Nanobody design against a Pseudomonadota helix-turn-helix protein

Target, a helix-turn-helix protein from Pseudomonadota: MIRFKLRELMQEKAFREGRRIPYDEVSQATEISRTTLSKMVNQRGYNTTTDNLSRLCKFFGCSLGELAEYVEME

Starting nanobody (VHH), numbered sequentially along the chain: QLQLVESGGGLVQAGGSLRLSCTASGSNLFLGWFRQGPGKEREFVAYIIQFGQRTYYADSVKGRFTISRDNAKNTLYLQMNSLKSEDTAVYYCAAMQGPEDFIQVWGKGTRVTVSS

Predicted structure:
């Protein structure tokens, strides 16, 4: 399954900028709902669109591999 | 309750080295180092991604300090080399747990004094 590193990206941005990075800010910039962002963080194996992944990569300035990883399931 | 315990501070001559440690009681934490020099505001030093190899350093310490993490011991390290008098500060370990949070927990700090 695919694990999203969105928590890590948000925490890294907060650390670098010295401030909170709320879901609302990410949501407004990417046009991805808060609910979808929360599920990407908290829900194992959550399905999303490649368009959402593209928007997140643009917002965070990261590669796809920095946003997502394959995790072996049992 | 989440707790952070720093150690490894002390007195060292300019050009010397120290290694700081921070042991955390929680899991799945984003951890980093900050410092506060005499009469100054607390400033960012370095962080490391919880499960990755990505690190980031303040410009003032880049190339001299190295952050690392031992997930088995739940311990964060800061190797400080080529120390300068301006590195004199209380060094704090800091943690964030949630994606929307800024730093929620601070350690008590460990003092580093660099003498000439």
């Amino acid at each position: 399954m695919i694990r999203f590193k969105l928590r890590e990206l948000m925490q890294e941005k907060a650390f670098r900028e010295g401030r909170r990075i709320p879901y609302d800010e990410v949501s407004q910039a990417t046009e991805i709902s808060r609910t979808t962002l929360s599920k990407m963080v908290n829900q194992r194996g959550y399905n999303t669109t490649t368009d959402n992944l593209s928007r997140l990569c643009k917002f965070f300035g990261c590669s796809l591999g920095e946003l997502a990883e394959y995790v072996e399931m049992e | 309750q989440l707790q952070l315990v720093e150690s490894g501070g002390g007195l060292v001559q300019a050009g010397g080295s120290l290694r700081l440690s921070c042991t955390a009681s929680g899991s799945n934490l984003f951890l980093g180092w900050f410092r506060q020099g005499p009469g100054k505001e607390r400033e960012f030093v370095a962080y490391i991604i919880q499960f990755g190899q990505r690190t980031y350093y303040a410009d003032s310490v880049k190339g001299r300090f190295t952050i690392s993490r031992d997930n088995a011991k739940n311990t964060l390290y800061l190797q400080m080399n080529s120390l300068k008098s301006e590195d004199t500060a209380v060094y704090y370990c800091a943690a964030m747990q949630g994606p929307e949070d800024f730093i929620q927990v601070w350690g008590k700090g460990t003092r580093v004094t660099v003498s000439s």

All structures and changes in binding described here are computed predictions, and none has been checked by measurement.

1. M96I is predicted to weaken binding relative to the starting design, which remains the incumbent. The mutation replaces a flexible methionine near the start of the binder's CDR3 loop with a shorter, branched isoleucine. Neither design can be placed reliably on the target, so no contact explains the loss.

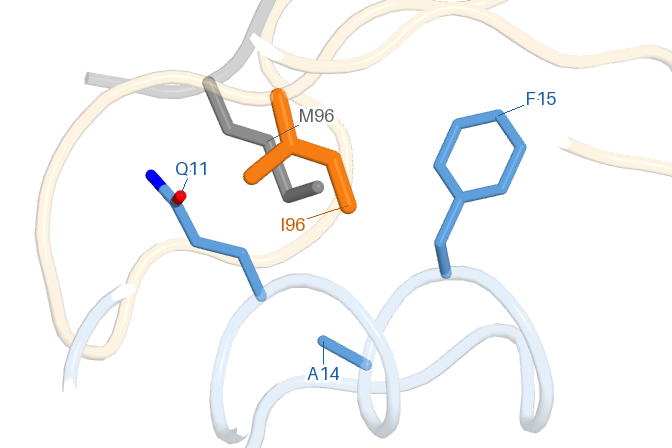
Binder mutation M96I, with the old side chain in gray, the new one in orange, and target Gln11, Ala14 and Phe15 in blue. The close-ups each come from a single predicted structure, whose polar contacts are dashed; the description keeps to bonds found in a majority of the models.

2. F102I is expected to hurt, and the binder keeps Phe102. This CDR3 position stays hydrophobic but exchanges a flat aromatic ring for a smaller aliphatic group. With the binding geometry uncertain on both sides, it is unclear what the ring provides.

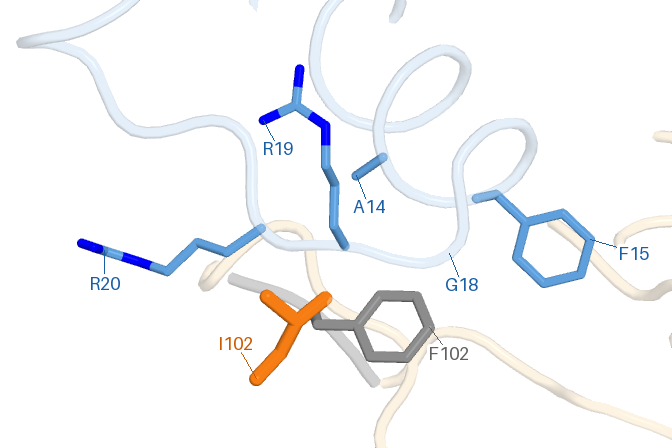
Binder mutation F102I with target Ala14, Phe15, Gly18, Arg19 and Arg20.

3. M96Y is predicted to be deleterious and is dropped. Tyrosine is bulkier than methionine and, like isoleucine, less flexible. The starting design may prefer an adaptable side chain here, though without a dependable model of either complex that inference is weak.

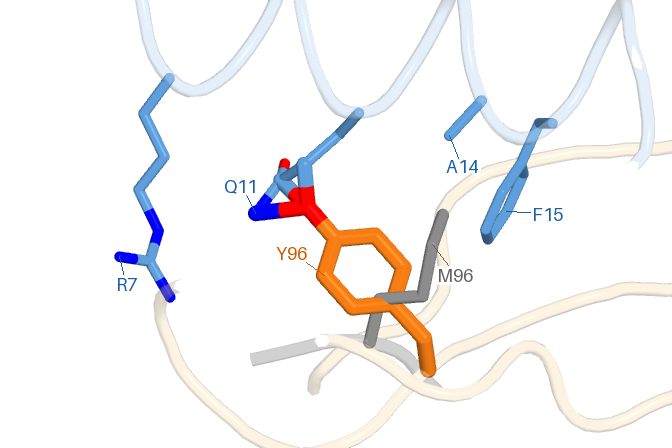
Binder mutation M96Y with target Arg7, Gln11, Ala14 and Phe15.

4. Y47R is predicted to weaken binding, so Tyr47 stays. The mutation puts a long, positively charged side chain in place of an aromatic one in the binder's framework just before CDR2. The docking remains unresolved and offers no explanation.

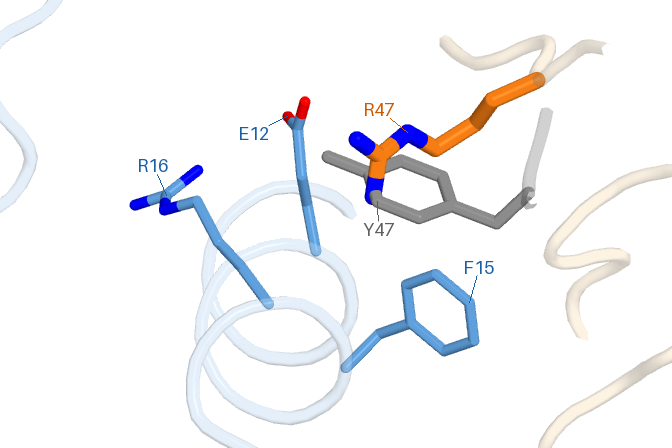
Binder mutation Y47R with target Glu12, Phe15 and Arg16.

5. Y47K is expected to hurt and is not kept. Lysine, like arginine, removes the binder's phenol ring and adds a positive charge. Either change could account for both results, and the models are too uncertain to separate them.

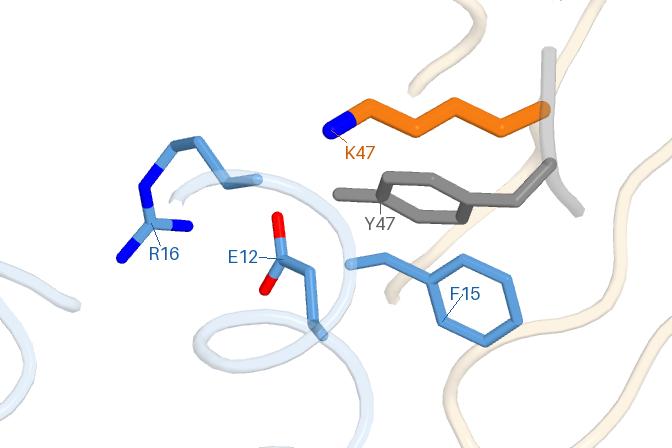
Binder mutation Y47K with target Glu12, Phe15 and Arg16.

6. For F30K, the prediction is weaker binding, and the incumbent stands. A hydrophobic ring in the binder's CDR1 becomes a charged chain that is generally costly to bury. Whether burial matters here is open, since neither design settles on the target.

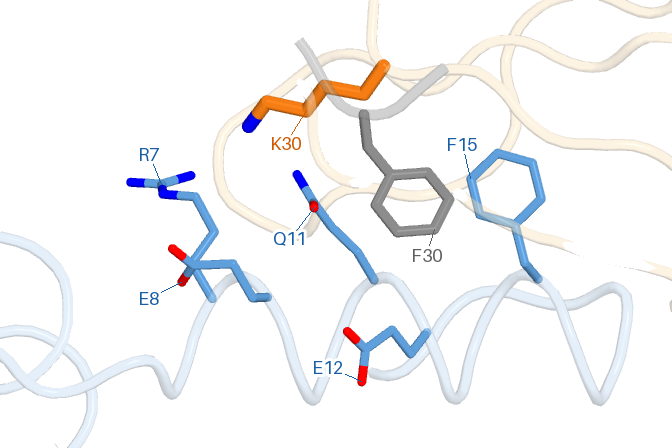
Binder mutation F30K with target Arg7, Glu8, Gln11, Glu12 and Phe15.

7. I103Y is predicted to be deleterious, so the binder retains Ile103. Tyrosine adds bulk and a hydroxyl group toward the end of CDR3. There are no trustworthy contacts to compare before and after.

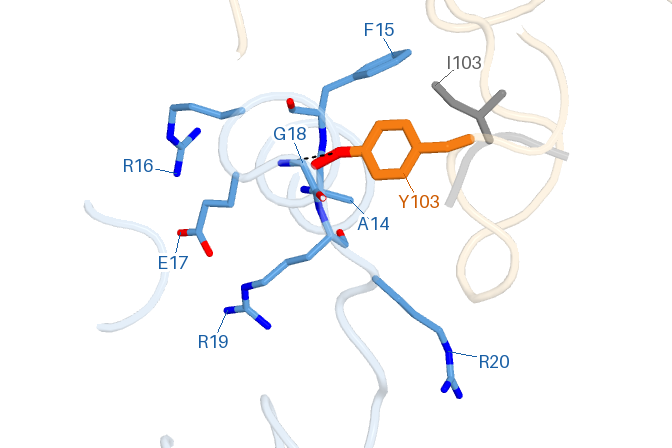
Binder mutation I103Y with the target stretch from Ala14 to Arg20.

8. F102E is expected to hurt and is discarded. Glutamate replaces the binder's nonpolar CDR3 ring with a negative charge. The variant, like the incumbent, has no well-defined placement, leaving the cause unknown.

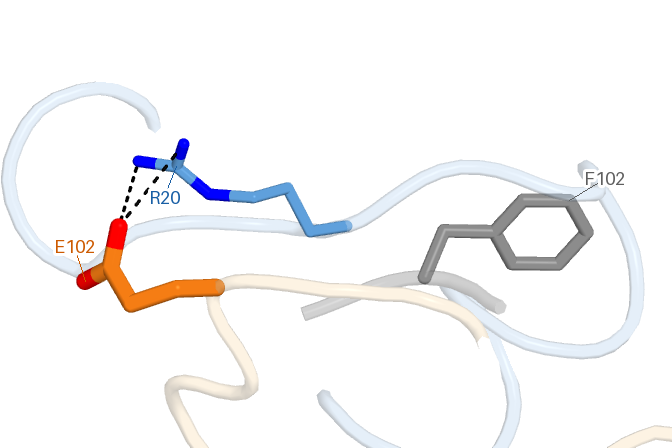
Binder mutation F102E with target Arg20, the old binder overlaid on the new pose.

9. I49L is predicted to be neutral, and the incumbent keeps Ile49. The two side chains, at the start of the binder's CDR2, share size and hydrophobicity and differ in branching. That similarity may explain the result, although both complexes remain poorly defined.

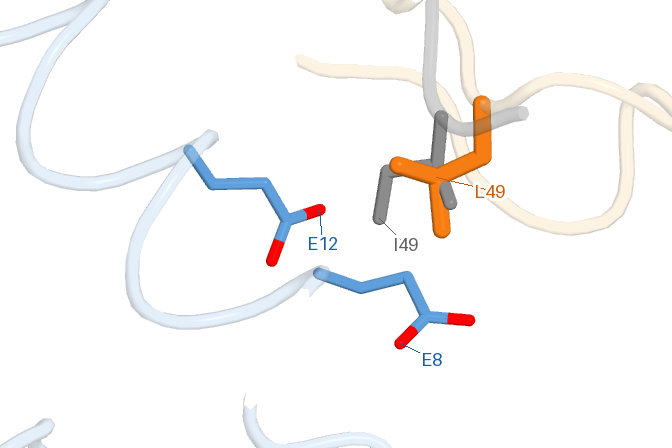
Binder mutation I49L with target Glu8 and Glu12.

10. R54Y is predicted to weaken binding, leaving the starting design as the incumbent. The binder's CDR2 loses a positive charge and gains an aromatic ring. Neither model is firm enough to tie the loss to a particular target residue.

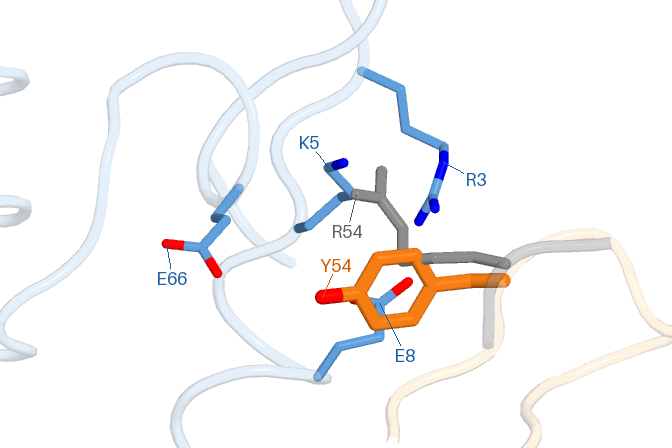
Binder mutation R54Y with target Arg3, Lys5, Glu8 and Glu66, the old binder overlaid on the new pose.

11. Q104N is predicted to strengthen binding greatly, and the variant becomes the incumbent. The mutation keeps the amide near the end of the binder's CDR3 but shortens the side chain by one methylene. The nanobody now takes up a credible position on the target, yet its Asn104 makes no consistent contact there. The effect is therefore probably indirect, perhaps through a CDR3 conformation that presents other residues to the target.

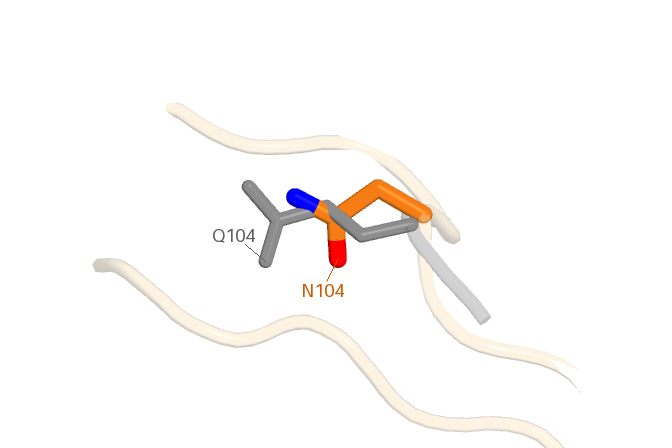
Binder mutation Q104N, with no target residue near enough to be drawn.

12. F102E, now on the Q104N background, is expected to hurt severely and is not carried forward. In the incumbent, binder Phe102 rests against target Ala14, Gly18, Arg19 and Arg20, where a helix gives way to a loop. With glutamate, the defined binding mode disappears. The nearby arginines might seem to invite an acid, but the result suggests that a carboxylate cannot pair with them well enough to repay the cost of shedding water.

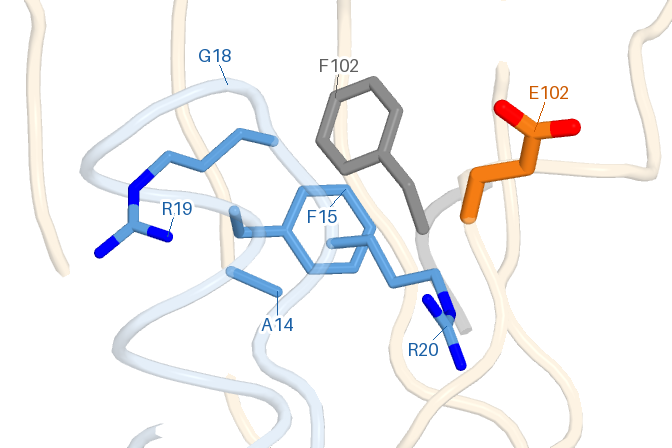
Binder mutation F102E with target Ala14, Phe15, Gly18, Arg19 and Arg20.

13. M96I, now on the Q104N background, is predicted to be beneficial, making M96I+Q104N the incumbent. Like methionine, binder Ile96 forms a backbone hydrogen bond to target Gln11 and lies against Gln11 and Phe15, though it gives up the contact with target Ala14.

The gains appear elsewhere. Binder Phe30 now meets target Glu12, binder Tyr47 hydrogen-bonds to target Arg16, and binder Tyr56 leans on that same arginine. The more compact isoleucine may let the nanobody sit closer along the target helix. This mutation is predicted to hurt in variant 1, so its value depends on the binder's residue 104.

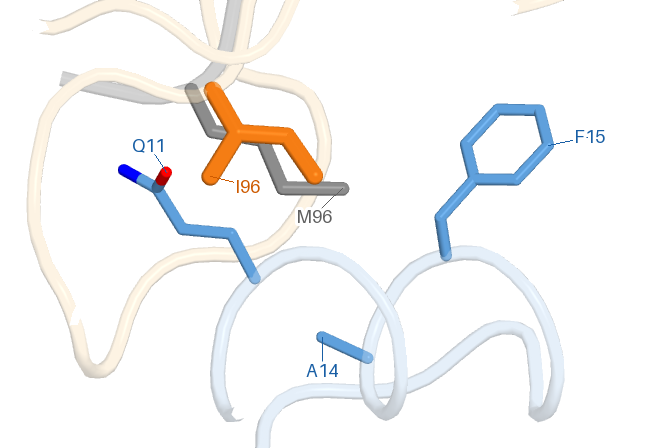
Binder mutation M96I with target Gln11, Ala14 and Phe15.

14. F102S is predicted to be neutral, and the incumbent is unchanged. Binder Phe102 touches target Ala14, Phe15, Gly18, Arg19 and Arg20, whereas the small serine reaches only the arginines. Binder Pro99 also loses its contact with target Met10. The reduced packing carries no evident penalty, which suggests that the ring itself is dispensable in this background.

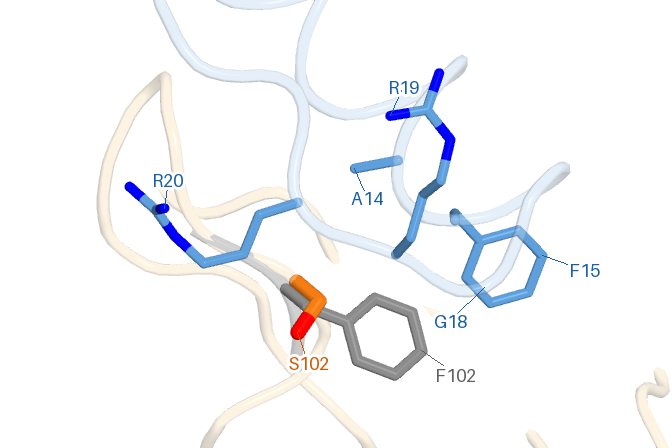
Binder mutation F102S with target Ala14, Phe15, Gly18, Arg19 and Arg20.

15. F102E, made on M96I+Q104N, is predicted to weaken binding sharply, so Phe102 stays. The binder loses the ring that spans the target's helix and adjoining loop, and it again has no reliable placement. Since serine is tolerated, loss of the ring alone is an unlikely cause. Glutamate's charge or greater length is more plausible.

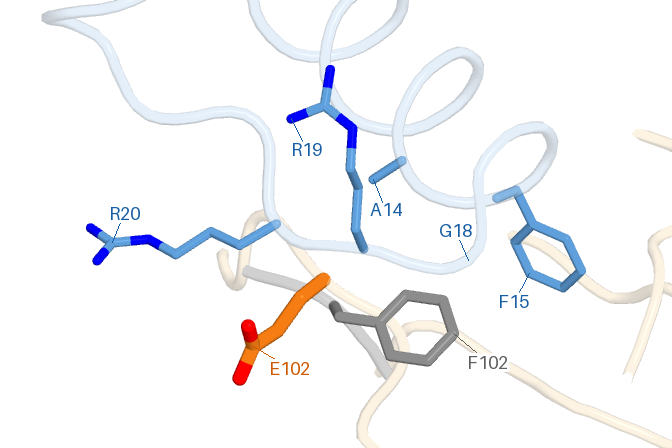
Binder mutation F102E with target Ala14, Phe15, Gly18, Arg19 and Arg20.

16. F102H is predicted to be strongly deleterious and is dropped. Binder His102 hydrogen-bonds to and lies against target Arg20 but loses phenylalanine's other contacts, and the nanobody shifts on the target. Binder Phe34, Phe44 and Ala94 gain contacts with target Gly18, Arg16 and Phe15, respectively. Meanwhile binder Ile49 leaves target Glu8, and the backbone hydrogen bonds from binder Ile96 to target Gln11 and from binder Gln97 to target Arg7 break. The polar ring may favor a new alignment whose added contacts do not make up for those anchors.

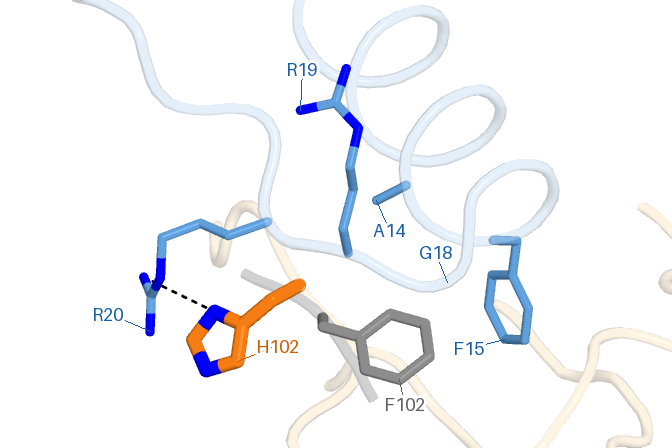
Binder mutation F102H with target Ala14, Phe15, Gly18, Arg19 and Arg20.

17. L31M is expected to make little difference, and the binder keeps Leu31. Neither hydrophobic side chain at this CDR1 position engages the target consistently, which fits the neutral result. Binder Ile49 loses its contact with target Glu12 at no apparent cost.

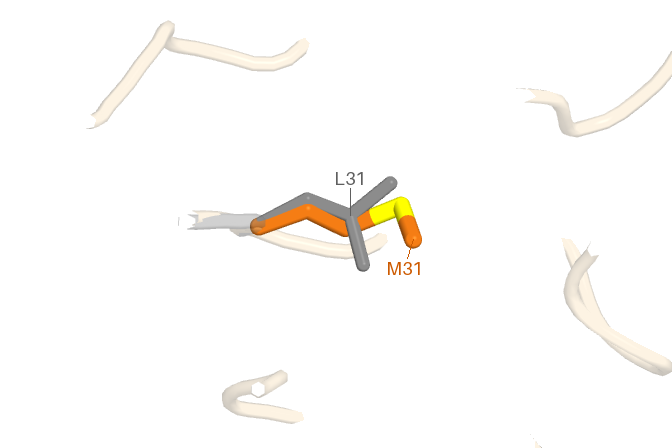
Binder mutation L31M, with no target residue near enough to be drawn.

18. R54Y, made on M96I+Q104N, is predicted to weaken binding greatly, and the incumbent stands. Binder Arg54 lies along target Glu12 and forms salt bridges with it and with target Glu66. Uncharged tyrosine cannot replace these and finds no lasting partner. Contacts also lapse between binder Ile49 and target Glu12, and between binder Phe102 and target Phe15. Each of those is lost without penalty in another variant (17 and 14), so the missing charge pairing is the likelier cause.

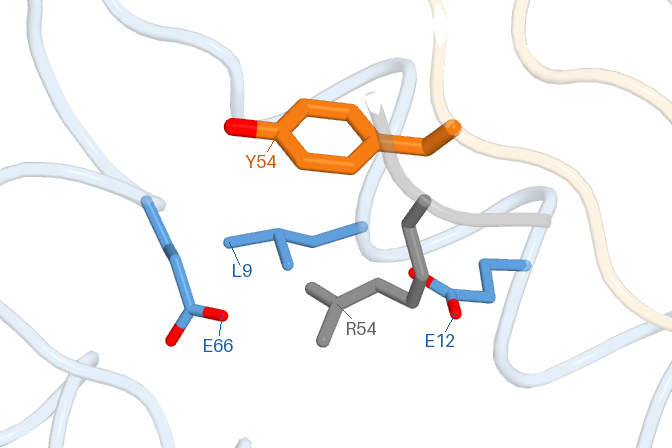
Binder mutation R54Y with target Leu9, Glu12 and Glu66.

19. I49D is expected to hurt badly and is not kept. Binder Ile49 sits against target Glu8 and Glu12, and with aspartate there the complex can no longer be modelled reliably. A negative charge beside these glutamates probably repels them, while also removing nonpolar packing surface. This reading agrees with the neutral prediction for leucine in the starting design.

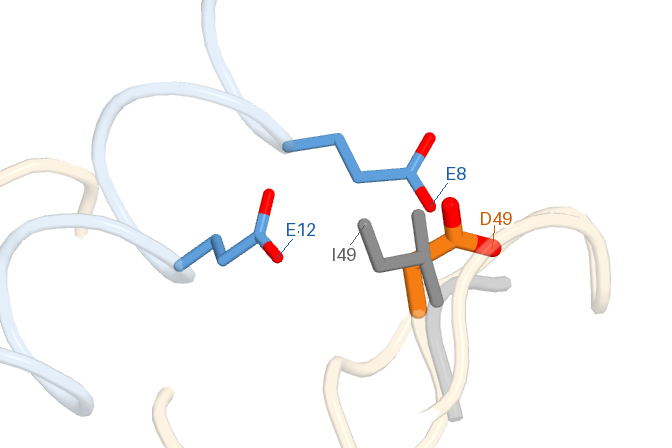
Binder mutation I49D with target Glu8 and Glu12, the variant overlaid on the earlier design's pose.

The best design overall is M96I+Q104N: QLQLVESGGGLVQAGGSLRLSCTASGSNLFLGWFRQGPGKEREFVAYIIQFGQRTYYADSVKGRFTISRDNAKNTLYLQMNSLKSEDTAVYYCAAIQGPEDFINVWGKGTRVTVSS

It is predicted to bind far better than the starting nanobody, and its modelled interface carries moderate confidence.

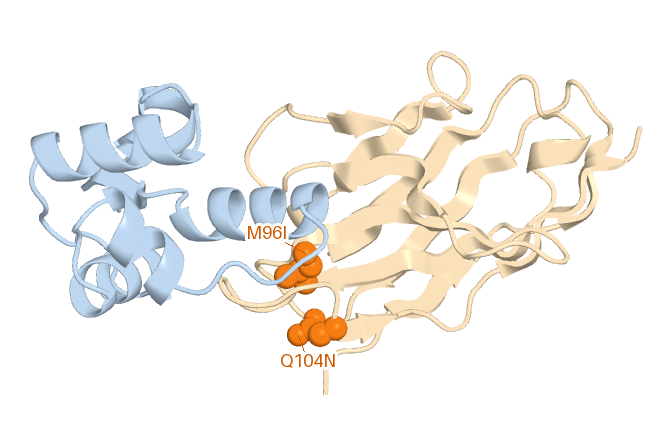
The final complex, with the target in pale blue, the binder in pale orange, and binder Ile96 and Asn104 as orange spheres.

The predictions favor a binder that covers the target's helical face from Arg7 to Arg16 and reaches onto the following loop. Target Phe15 is the hydrophobic center, surrounded by binder Phe30, Phe34, Phe44, Tyr47, Ile96, Phe102 and Ile103. Binder Tyr47 also hydrogen-bonds to target Glu12 and Arg16. Backbone hydrogen bonds link binder Asn28 and Gln97 to target Arg7, binder Ile96 through Gly98 to target Gln11, and binder Glu100 to target Arg20. Binder Pro99 nestles among target Arg7, Met10, Tyr23 and Val41.

At the target's acidic patch of Glu8, Glu12 and Glu66, the predictions favor a positively charged arginine at binder position 54 and an aliphatic residue at 49. In CDR3 they favor asparagine at 104, apparently as indirect support, and isoleucine at 96 once that asparagine is present. Position 102 accepts phenylalanine or serine.

The binder changes they disfavor most are aspartate at 49, tyrosine at 54, and glutamate or histidine at 102. On weaker evidence, drawn only from the poorly placed starting design, they also argue against basic replacements for the aromatic rings at 30 and 47, tyrosine at 96 or 103, and isoleucine at 102.